# Reading a minibinder's interface with VapC

Target, the bacterial tRNA(fMet)-specific endonuclease VapC: MFFRGHPEVTARFAAYLARYKKINTSIVTYYEIISGLKHMDAHKKMAAFLTFISKNRVLSLTRQSVIISAEIYAELRAEGKLLDDMDLLIAGIAIANDLVLVTHNRTHFERIKQLETEDWSGK

Starting binder, 92 residues: QPLTPDEQKAADILEKMKTSKDPKKDAAELFKLLAEMREKAKKDGKPNKKIVSGRVSDEFWDIFDYFVDILGDDSEEVANGLFILMFLLAQQ

Modelled complex:
């Protein structure tokens, strides 16, 4: 059994929760977790996740966030630097809500000028 | 960006868990530390921006399975572990 964890990421997340109490989960993240749990038919894990998410926020797609995503799409497509749709939708949610996107791949998202990112992996 | 002292303590516990013979005990130490950090932070008014989660990774699933396995039927501890795991992101 191997814990692959990122102790720096976990530690920074813990400090965040101590300060802010709740996290913001994008609807895209929520979808990916739920679809994975349904594929595995993991009833106990599903119950644990639903308990967790009931204490936190799930941020939906809105007309505002989608318009932002569409503007980014047009800019990146014109420059030949297009990201996939899920990344664009997450970026729109983050910008519309004035949130920082936590990602391991800041260089991937740096092409989106309006988006603030942080990499909590320690490097 | 160096870790704060409390962040370093949490990271040390997580590193110890990798080779632990009693990972459930180590997880309990971690959650106790998180509760202490929460109490200390109630008065901190630092102007940090709030965050949002990104894409789910294979690493998320490995860590999720690990915490469910070691914490078993304690749904609050599992929920706390999932809380941590929601933002353990790996590359898509």
């Amino acid at each position: 059994m191997f814990f692959r964890g990122h102790p720096e990421v976990t530690a920074r997340f813990a400090a965040y929760l101590a300060r802010y109490k709740k996290i913001n989960t994008s609807i895209v993240t929520y979808y990916e977790i739920i679809s994975g749990l349904k594929h595995m038919d993991a009833h106990k894990k599903m119950a644990a996740f639903l308990t967790f998410i009931s204490k936190n926020r799930v941020l939906s797609l809105t007309r505002q966030s989608v318009i932002i995503s569409a503007e980014i799409y047009a800019e990146l497509r014109a420059e030949g630097k297009l990201l996939d749709d899920m990344d664009l939708l997450i970026a729109g949610i983050a910008i519309a809500n004035d949130l920082v996107l936590v990602t391991h791949n800041r260089t991937h998202f740096e092409r989106i000028k309006q988006l603030e990112t942080e990499d909590w992996s320690g490097k | 960006q160096p870790l704060t002292p409390d962040e370093q303590k949490a990271a040390d516990i997580l590193e110890k868990m990798k080779t632990s013979k009693d990972p459930k005990k180590d997880a309990a130490e971690l959650f106790k530390l998180l509760a202490e950090m929460r109490e200390k932070a109630k008065k901190d008014g630092k102007p940090n921006k709030k965050i949002v989660s990104g894409r789910v990774s294979d690493e998320f699933w490995d860590i999720f399975d690990y915490f469910v396995d070691i914490l078993g039927d304690d749904s609050e501890e599992v929920a706390n572990g999932l809380f941590i795991l929601m933002f353990l992101l790996a590359q898509q």

The site spans the target's N-terminal residues, its helices from P7 to K55, the N24–S26 strand and the stretch around V100. The binder meets it with four helices and a long loop between helices 2 and 3. Every structure and binding change here comes from computation, and none is measured in a lab.

Target residues are labelled as such; all others belong to the binder. Each variant is built on the running best and compared with it.

## The long loop and its surroundings

Loop residue K50 rests against target Y20 and shares a backbone hydrogen bond with target V100. Is binding gained or reduced with K50Y?

Prediction: Gained, and K50Y joins the running best. The tyrosine lies against target Y16, V100, V102 and W120 and hydrogen-bonds to target E118. The loop slips by one residue, with K49 taking over the bond to target V100. A ring with a polar tip probably suits this hydrophobic patch and its acidic edge.

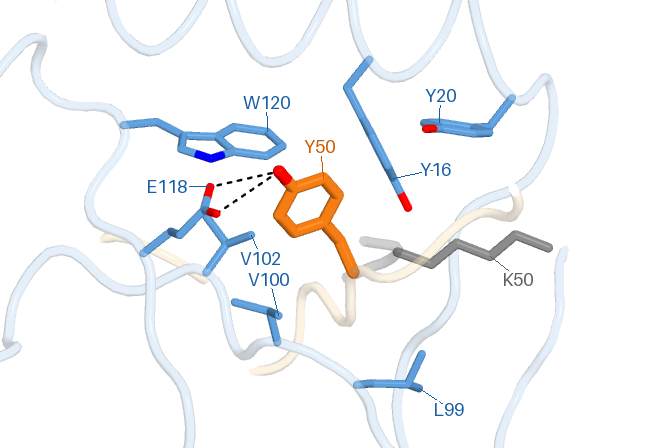
K50Y near target Y16, V102, E118 and W120, with the old side chain gray, the new one orange and target residues blue. The close-ups each come from a single predicted structure, whose polar contacts are dashed; the discussion ignores those that don't recur across predictions.

I51 now sits among target A94, L99 and L101, while Y66 in helix 3 touches target F2. If only predicted improvements are kept, does I51Q+Y66W qualify?

Prediction: It doesn't; binding is flat. Q51 retains the backbone pairing with target V100 and V102 and hydrogen-bonds to the backbone of target I90 and A94. W66 still meets target F2. The new bonds may merely offset the cost of burying a polar group.

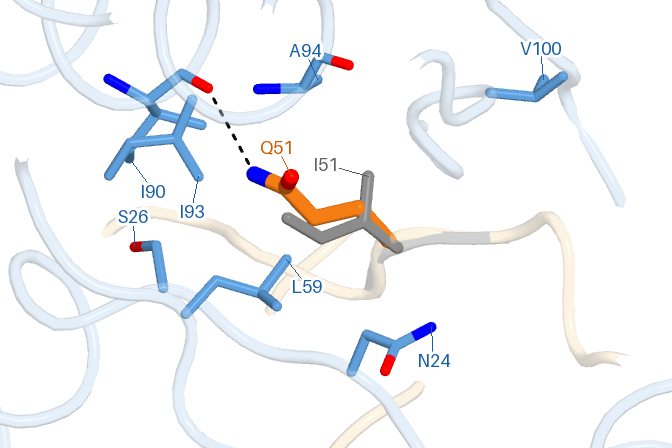
I51Q near target L59, I90, A94 and V100.

S53 in the loop hydrogen-bonds to target S26 and T29, and L82 in helix 4 leans on target F52. Does S53D+L82A weaken or strengthen binding?

Prediction: It weakens greatly, and no reliable complex emerges. A charge may fit poorly in the serine's niche, and alanine gives up hydrophobic bulk, but either could be responsible.

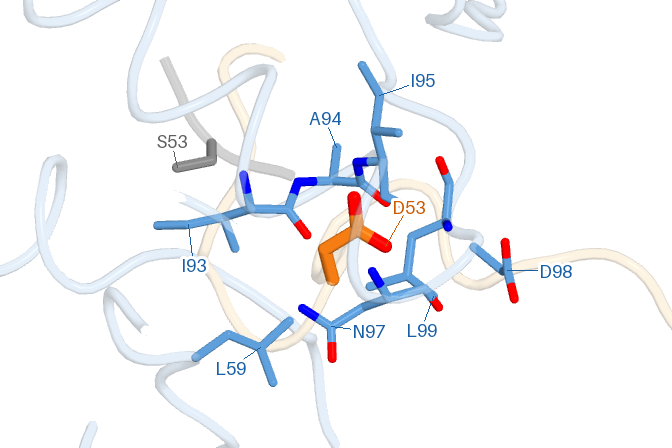
S53D, laid onto the earlier design's pose, near target I93, A94 and L99.

E15 in helix 1 grazes target P7, V52 in the loop touches target V102, and F60 in helix 3 covers target I33. Is binding gained or reduced with E15I+V52L+F60N?

Prediction: Reduced. I15 settles on target P7 and L52 adds target F13 and W120, but N60 makes no lasting contact. Losing the ring over target I33 may outweigh the additions.

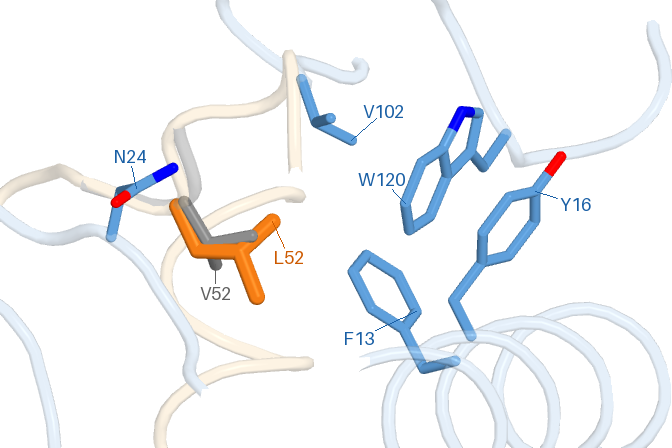
V52L near target F13, V102 and W120.

R38 in helix 2 contacts target A18 and K21. In the loop, D44 brushes target R19, and R55 forms salt bridges with target E32, D84 and D87. Does R38Y+D44K+R55F qualify as a predicted improvement?

Prediction: It doesn't; binding goes down. The binder shifts, Y38 moves to target N56, and neither K44 nor F55 holds a contact. Leaving the acidic cluster without its positive partner is a likely cause, though not an isolated one.

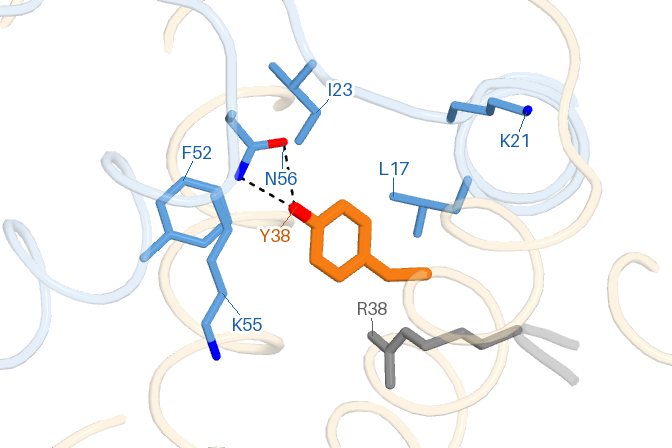
R38Y near target K21, K55 and N56, with the old binder laid onto the new pose.

## The helices facing the target's N-terminal region

K18 in helix 1 lies against target F3. Does K18Q weaken or strengthen binding?

Prediction: Neither; it's steady. Glutamine touches target F2 instead, suggesting that this contact does not need a charge.

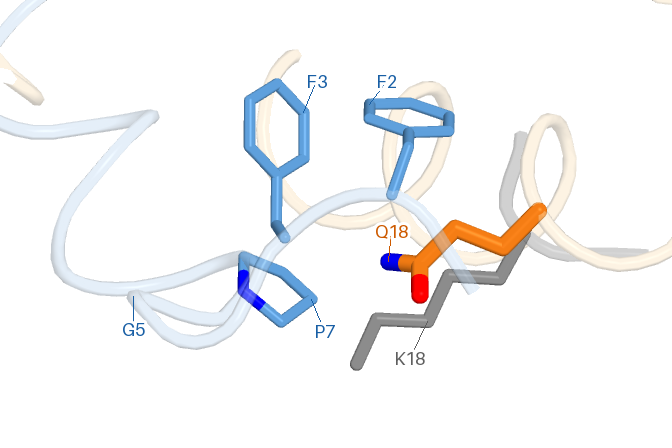
K18Q near target F2 and F3.

E59 in helix 3 skims target R4. In helix 4, F83 contacts target L17, F52 and N56, and I84 meets target F3. Is binding gained or reduced with E59D+F83A+I84Y?

Prediction: Neither; it's unchanged. D59 has no stable partner, A83 touches only target F13, and Y84 spreads over target F3, T10 and F13, hydrogen-bonding to that threonine. The added ring may compensate for the one removed.

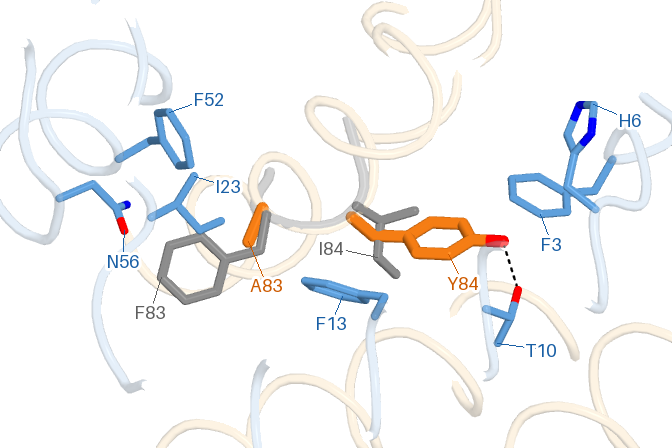
F83A and I84Y near target F3, T10, F13 and F52.

## The loop's entrance and the flanking helices

R38 lies beside target A18 and K21, and Y50 covers the patch around target W120. With room only for predicted gains, does R38E+Y50V qualify?

Prediction: It doesn't; binding goes down. E38 gains a salt bridge to target K21. V50 keeps target Y16, V102 and W120 but loses target V100 and E118, so its shorter reach is the likelier cost.

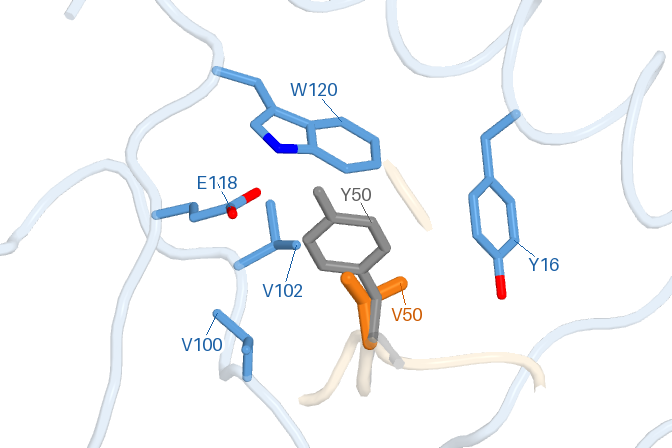
Y50V near target Y16, V102, E118 and W120.

Loop residue N48 hydrogen-bonds to target Y16 and the backbone of target K22, close to Y50's patch. Does N48G+Y50K weaken or strengthen binding?

Prediction: It weakens. G48 offers just a backbone bond to target Y20, and K50 returns to its starting contacts, near the like charge of target R57. This fits the earlier predicted benefit of tyrosine, although glycine may also contribute.

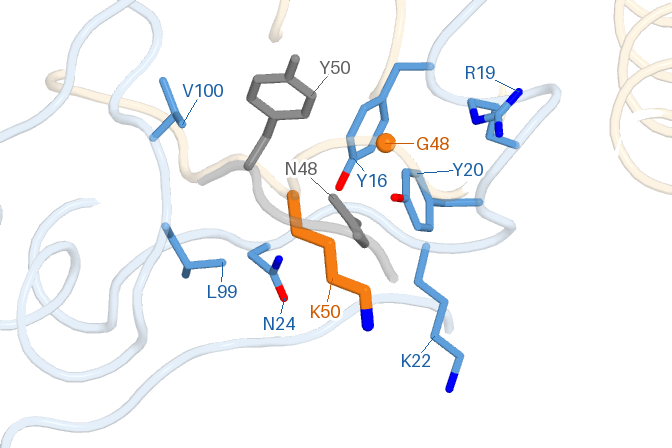
Y50K and N48G near target Y16, Y20 and V100.

A11 in helix 1 touches target P7, R38 meets target A18 and K21, and E76 in helix 4 just reaches target K55. Is binding gained or reduced with A11N+R38M+E76R?

Prediction: Neither; it's unchanged. N11 adds a hydrogen bond to the backbone of target E8, M38 extends to target L17, and R76 puts positive charge beside target K55. Small gains and penalties may cancel.

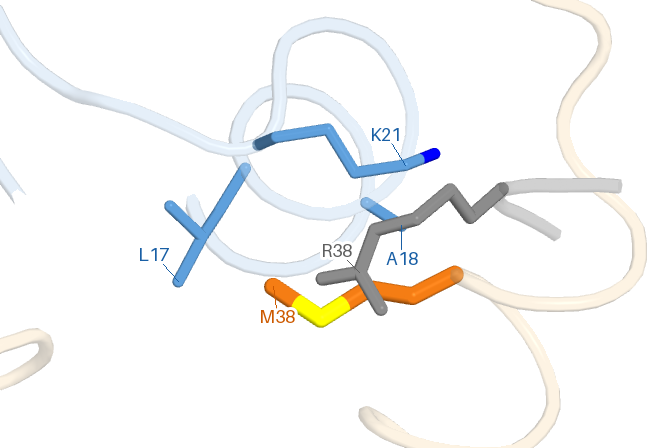
R38M near target L17, A18 and K21.

M86 in helix 4 nestles against target I23, T25 and F52. Does M86I make the cut as a predicted improvement?

Prediction: It doesn't; binding is flat. Isoleucine shows no persistent target contact here, and the contacts do not explain why that costs so little.

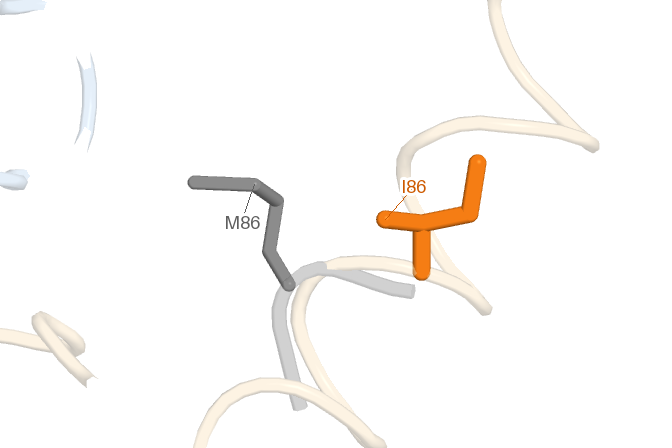
M86I, with the old binder laid onto the new pose and no target residue close enough to draw.

L14 in helix 1 rests on target F3 and T10, while Y50 bonds to target E118 beside target W120. Does L14E+Y50D weaken or strengthen binding?

Prediction: It weakens. The binder shifts, E14 hydrogen-bonds to target T10, and D50 bonds to target Y16 and N24 but leaves target V102 and W120. Polar bonds probably substitute poorly for the lost hydrophobic cover.

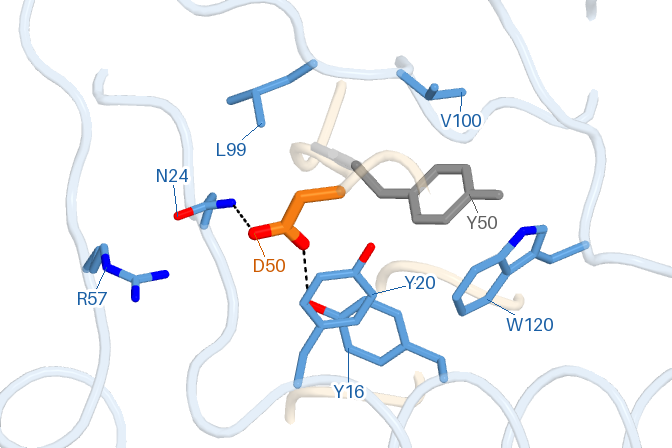
Y50D near target Y16, Y20, N24 and W120.

## Where helices and loop share the surface

L34 in helix 2 touches target A14 and A18, V56 in the loop meets target E32, and F87 in helix 4 covers target V9, T10 and F13. Is binding gained or reduced with L34G+V56M+F87H?

Prediction: Greatly reduced, with no dependable binding position. Glycine may destabilize helix 2, and histidine brings polarity to a hydrophobic surface, but the effects cannot be separated.

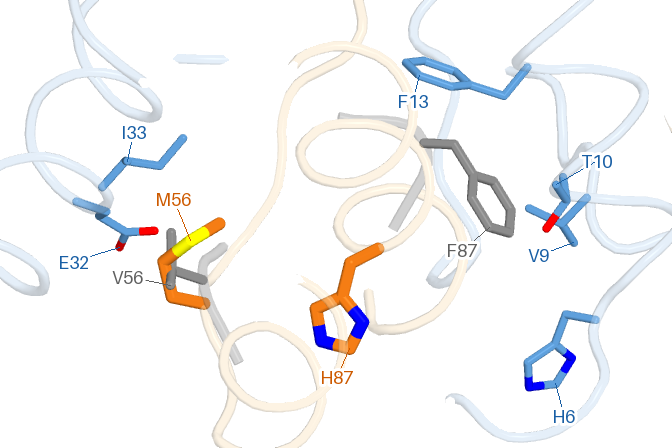
V56M and F87H near target V9, F13, E32 and I33.

N48 contacts target Y16 and Y20, I51 occupies the pocket by target A94 and L99, and I84 touches target F3. Does N48Y+I51F+I84L qualify as a predicted gain?

Prediction: It doesn't; binding goes down. F51 reaches further, to target L59, I90 and I93, L84 moves to target F13, and Y48 loses the asparagine's side-chain hydrogen bonds. Crowding is possible, but the broader contacts give no clear explanation.

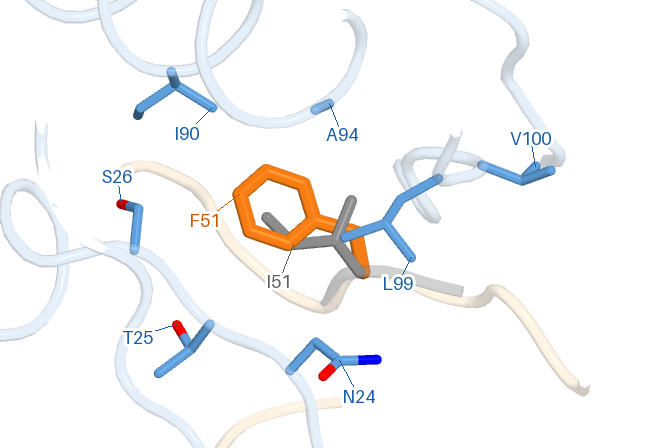
I51F near target S26, I90, A94 and L99.

E7 in helix 1 touches target A15, N48 bonds to target Y16, and K49 pairs its backbone with target V100. Does E7L+N48K+K49Y weaken or strengthen binding?

Prediction: It weakens sharply, and the binder's placement becomes uncertain. Changing adjacent residues might disturb the loop's entrance, but there are no trustworthy contacts to show it.

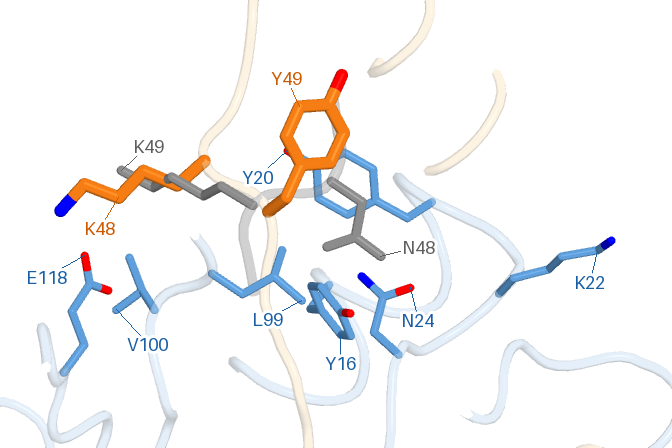
N48K and K49Y, laid onto the earlier design's pose, near target Y16, K22 and V100.

Y50 covers its hydrophobic patch, D65 in helix 3 forms a salt bridge with target K45, and A90 in helix 4 meets target V102 and H104. Is binding gained or reduced with Y50K+D65A+A90G?

Prediction: Greatly reduced, leaving no convincing complex. The starting design does form one with lysine at 50, so the lost salt bridge or the helical glycine probably adds to the damage.

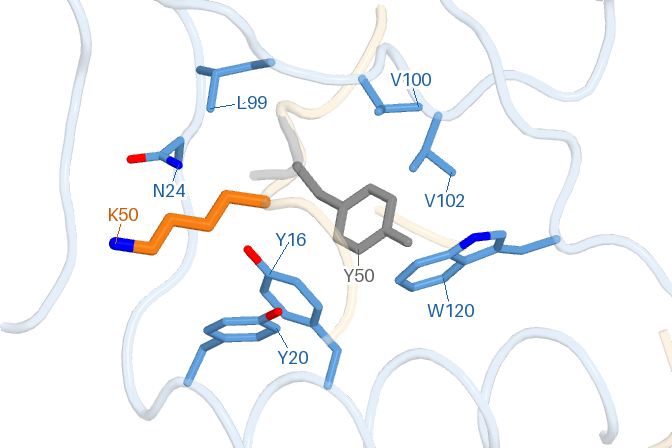
Y50K near target Y16, Y20, V100 and W120.

L14 contacts target F3 and T10, and M86 contacts target I23, T25 and F52. If a predicted gain is the requirement, does L14Y+M86I qualify?

Prediction: It doesn't; binding is flat. Y14 adds target H6 and P7 and bonds to the backbone of target F3, while I86 this time keeps target I23 and F52. Since M86I alone is predicted to be neutral, the tyrosine seems to add little.

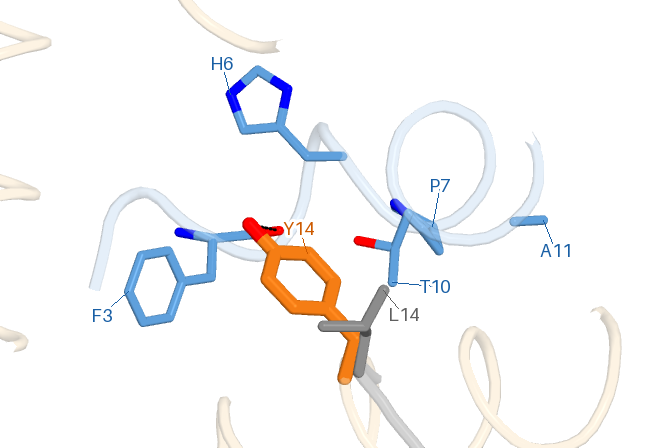
L14Y near target F3, H6, P7 and T10.

L14 lies on target F3 and T10, N48 bonds to target Y16 and K22, and L88 in helix 4 has no regular partner. Does L14F+N48S+L88R weaken or strengthen binding?

Prediction: It strengthens, and all three replacements enter the running best. F14 adds target P7, S48 touches target Y20 and bonds through its backbone to target N24, and R88 brushes target F2 through G5. A small polar residue may ease the loop's fit while the ring adds cover, but none earns the credit alone.

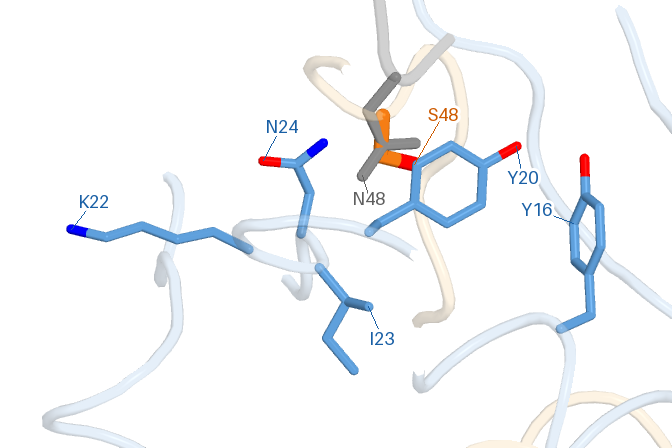
N48S near target Y16, Y20 and N24.

V52 touches target V102 and pairs its backbone with target N24, while I84 now lacks a stable contact. Is binding gained or reduced with V52F+I84Y?

Prediction: Gained, and both are carried forward. Binder F52 keeps its backbone bonds and adds target Y16, I23 and W120, while Y84 meets target F2. The rings plausibly fill spare hydrophobic space. Leucine at 52 and tyrosine at 84 bring no predicted gain in earlier combinations, so context may matter.

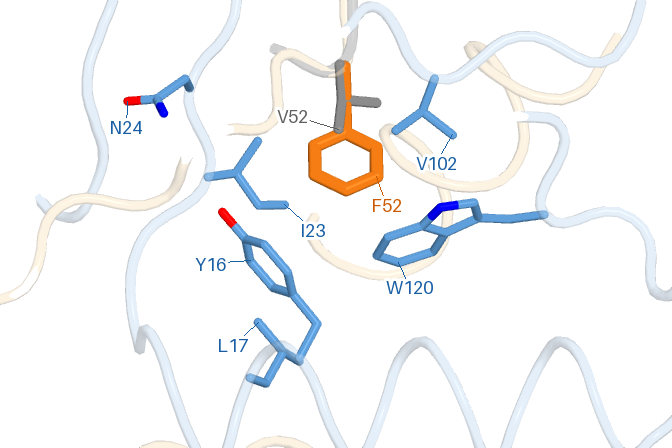
V52F near target Y16, I23, V102 and W120.

## The whole interface

The overall best carries L14F+N48S+K50Y+V52F+I84Y+L88R. It has a confidently modelled interface and is predicted to bind far better than the start.

Final sequence: QPLTPDEQKAADIFEKMKTSKDPKKDAAELFKLLAEMREKAKKDGKPSKYIFSGRVSDEFWDIFDYFVDILGDDSEEVANGLFYLMFRLAQQ

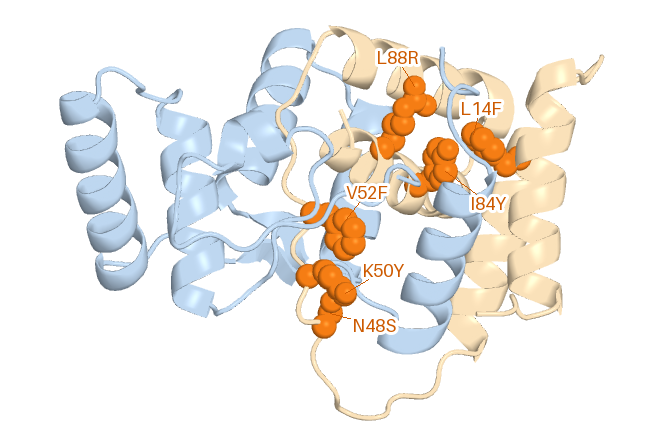
The final complex, with the target pale blue, the binder pale orange and side chains that differ from the start as orange spheres.

The predictions favor a loop that pairs its backbone with target N24, V100 and V102 and lays aromatic rings over target Y16 and W120. Tyrosine at 50, which also reaches target E118, has the clearest support. Phenylalanine at 52, serine at 48, and F14, Y84 and R88 near the target's N-terminus are supported only in combination.

They also favor keeping S53 for target S26 and T29, R55 for the acidic cluster, D65 for target K45, and hydrophobic side chains at 34, 60, 82 and 87, though these too are tested only in groups. Positions 18 and 86 tolerate modest changes. The predictions argue against small or charged residues at 50, bulky ones at 48, glycine in the contacting helices, and assuming that more contacts mean tighter binding.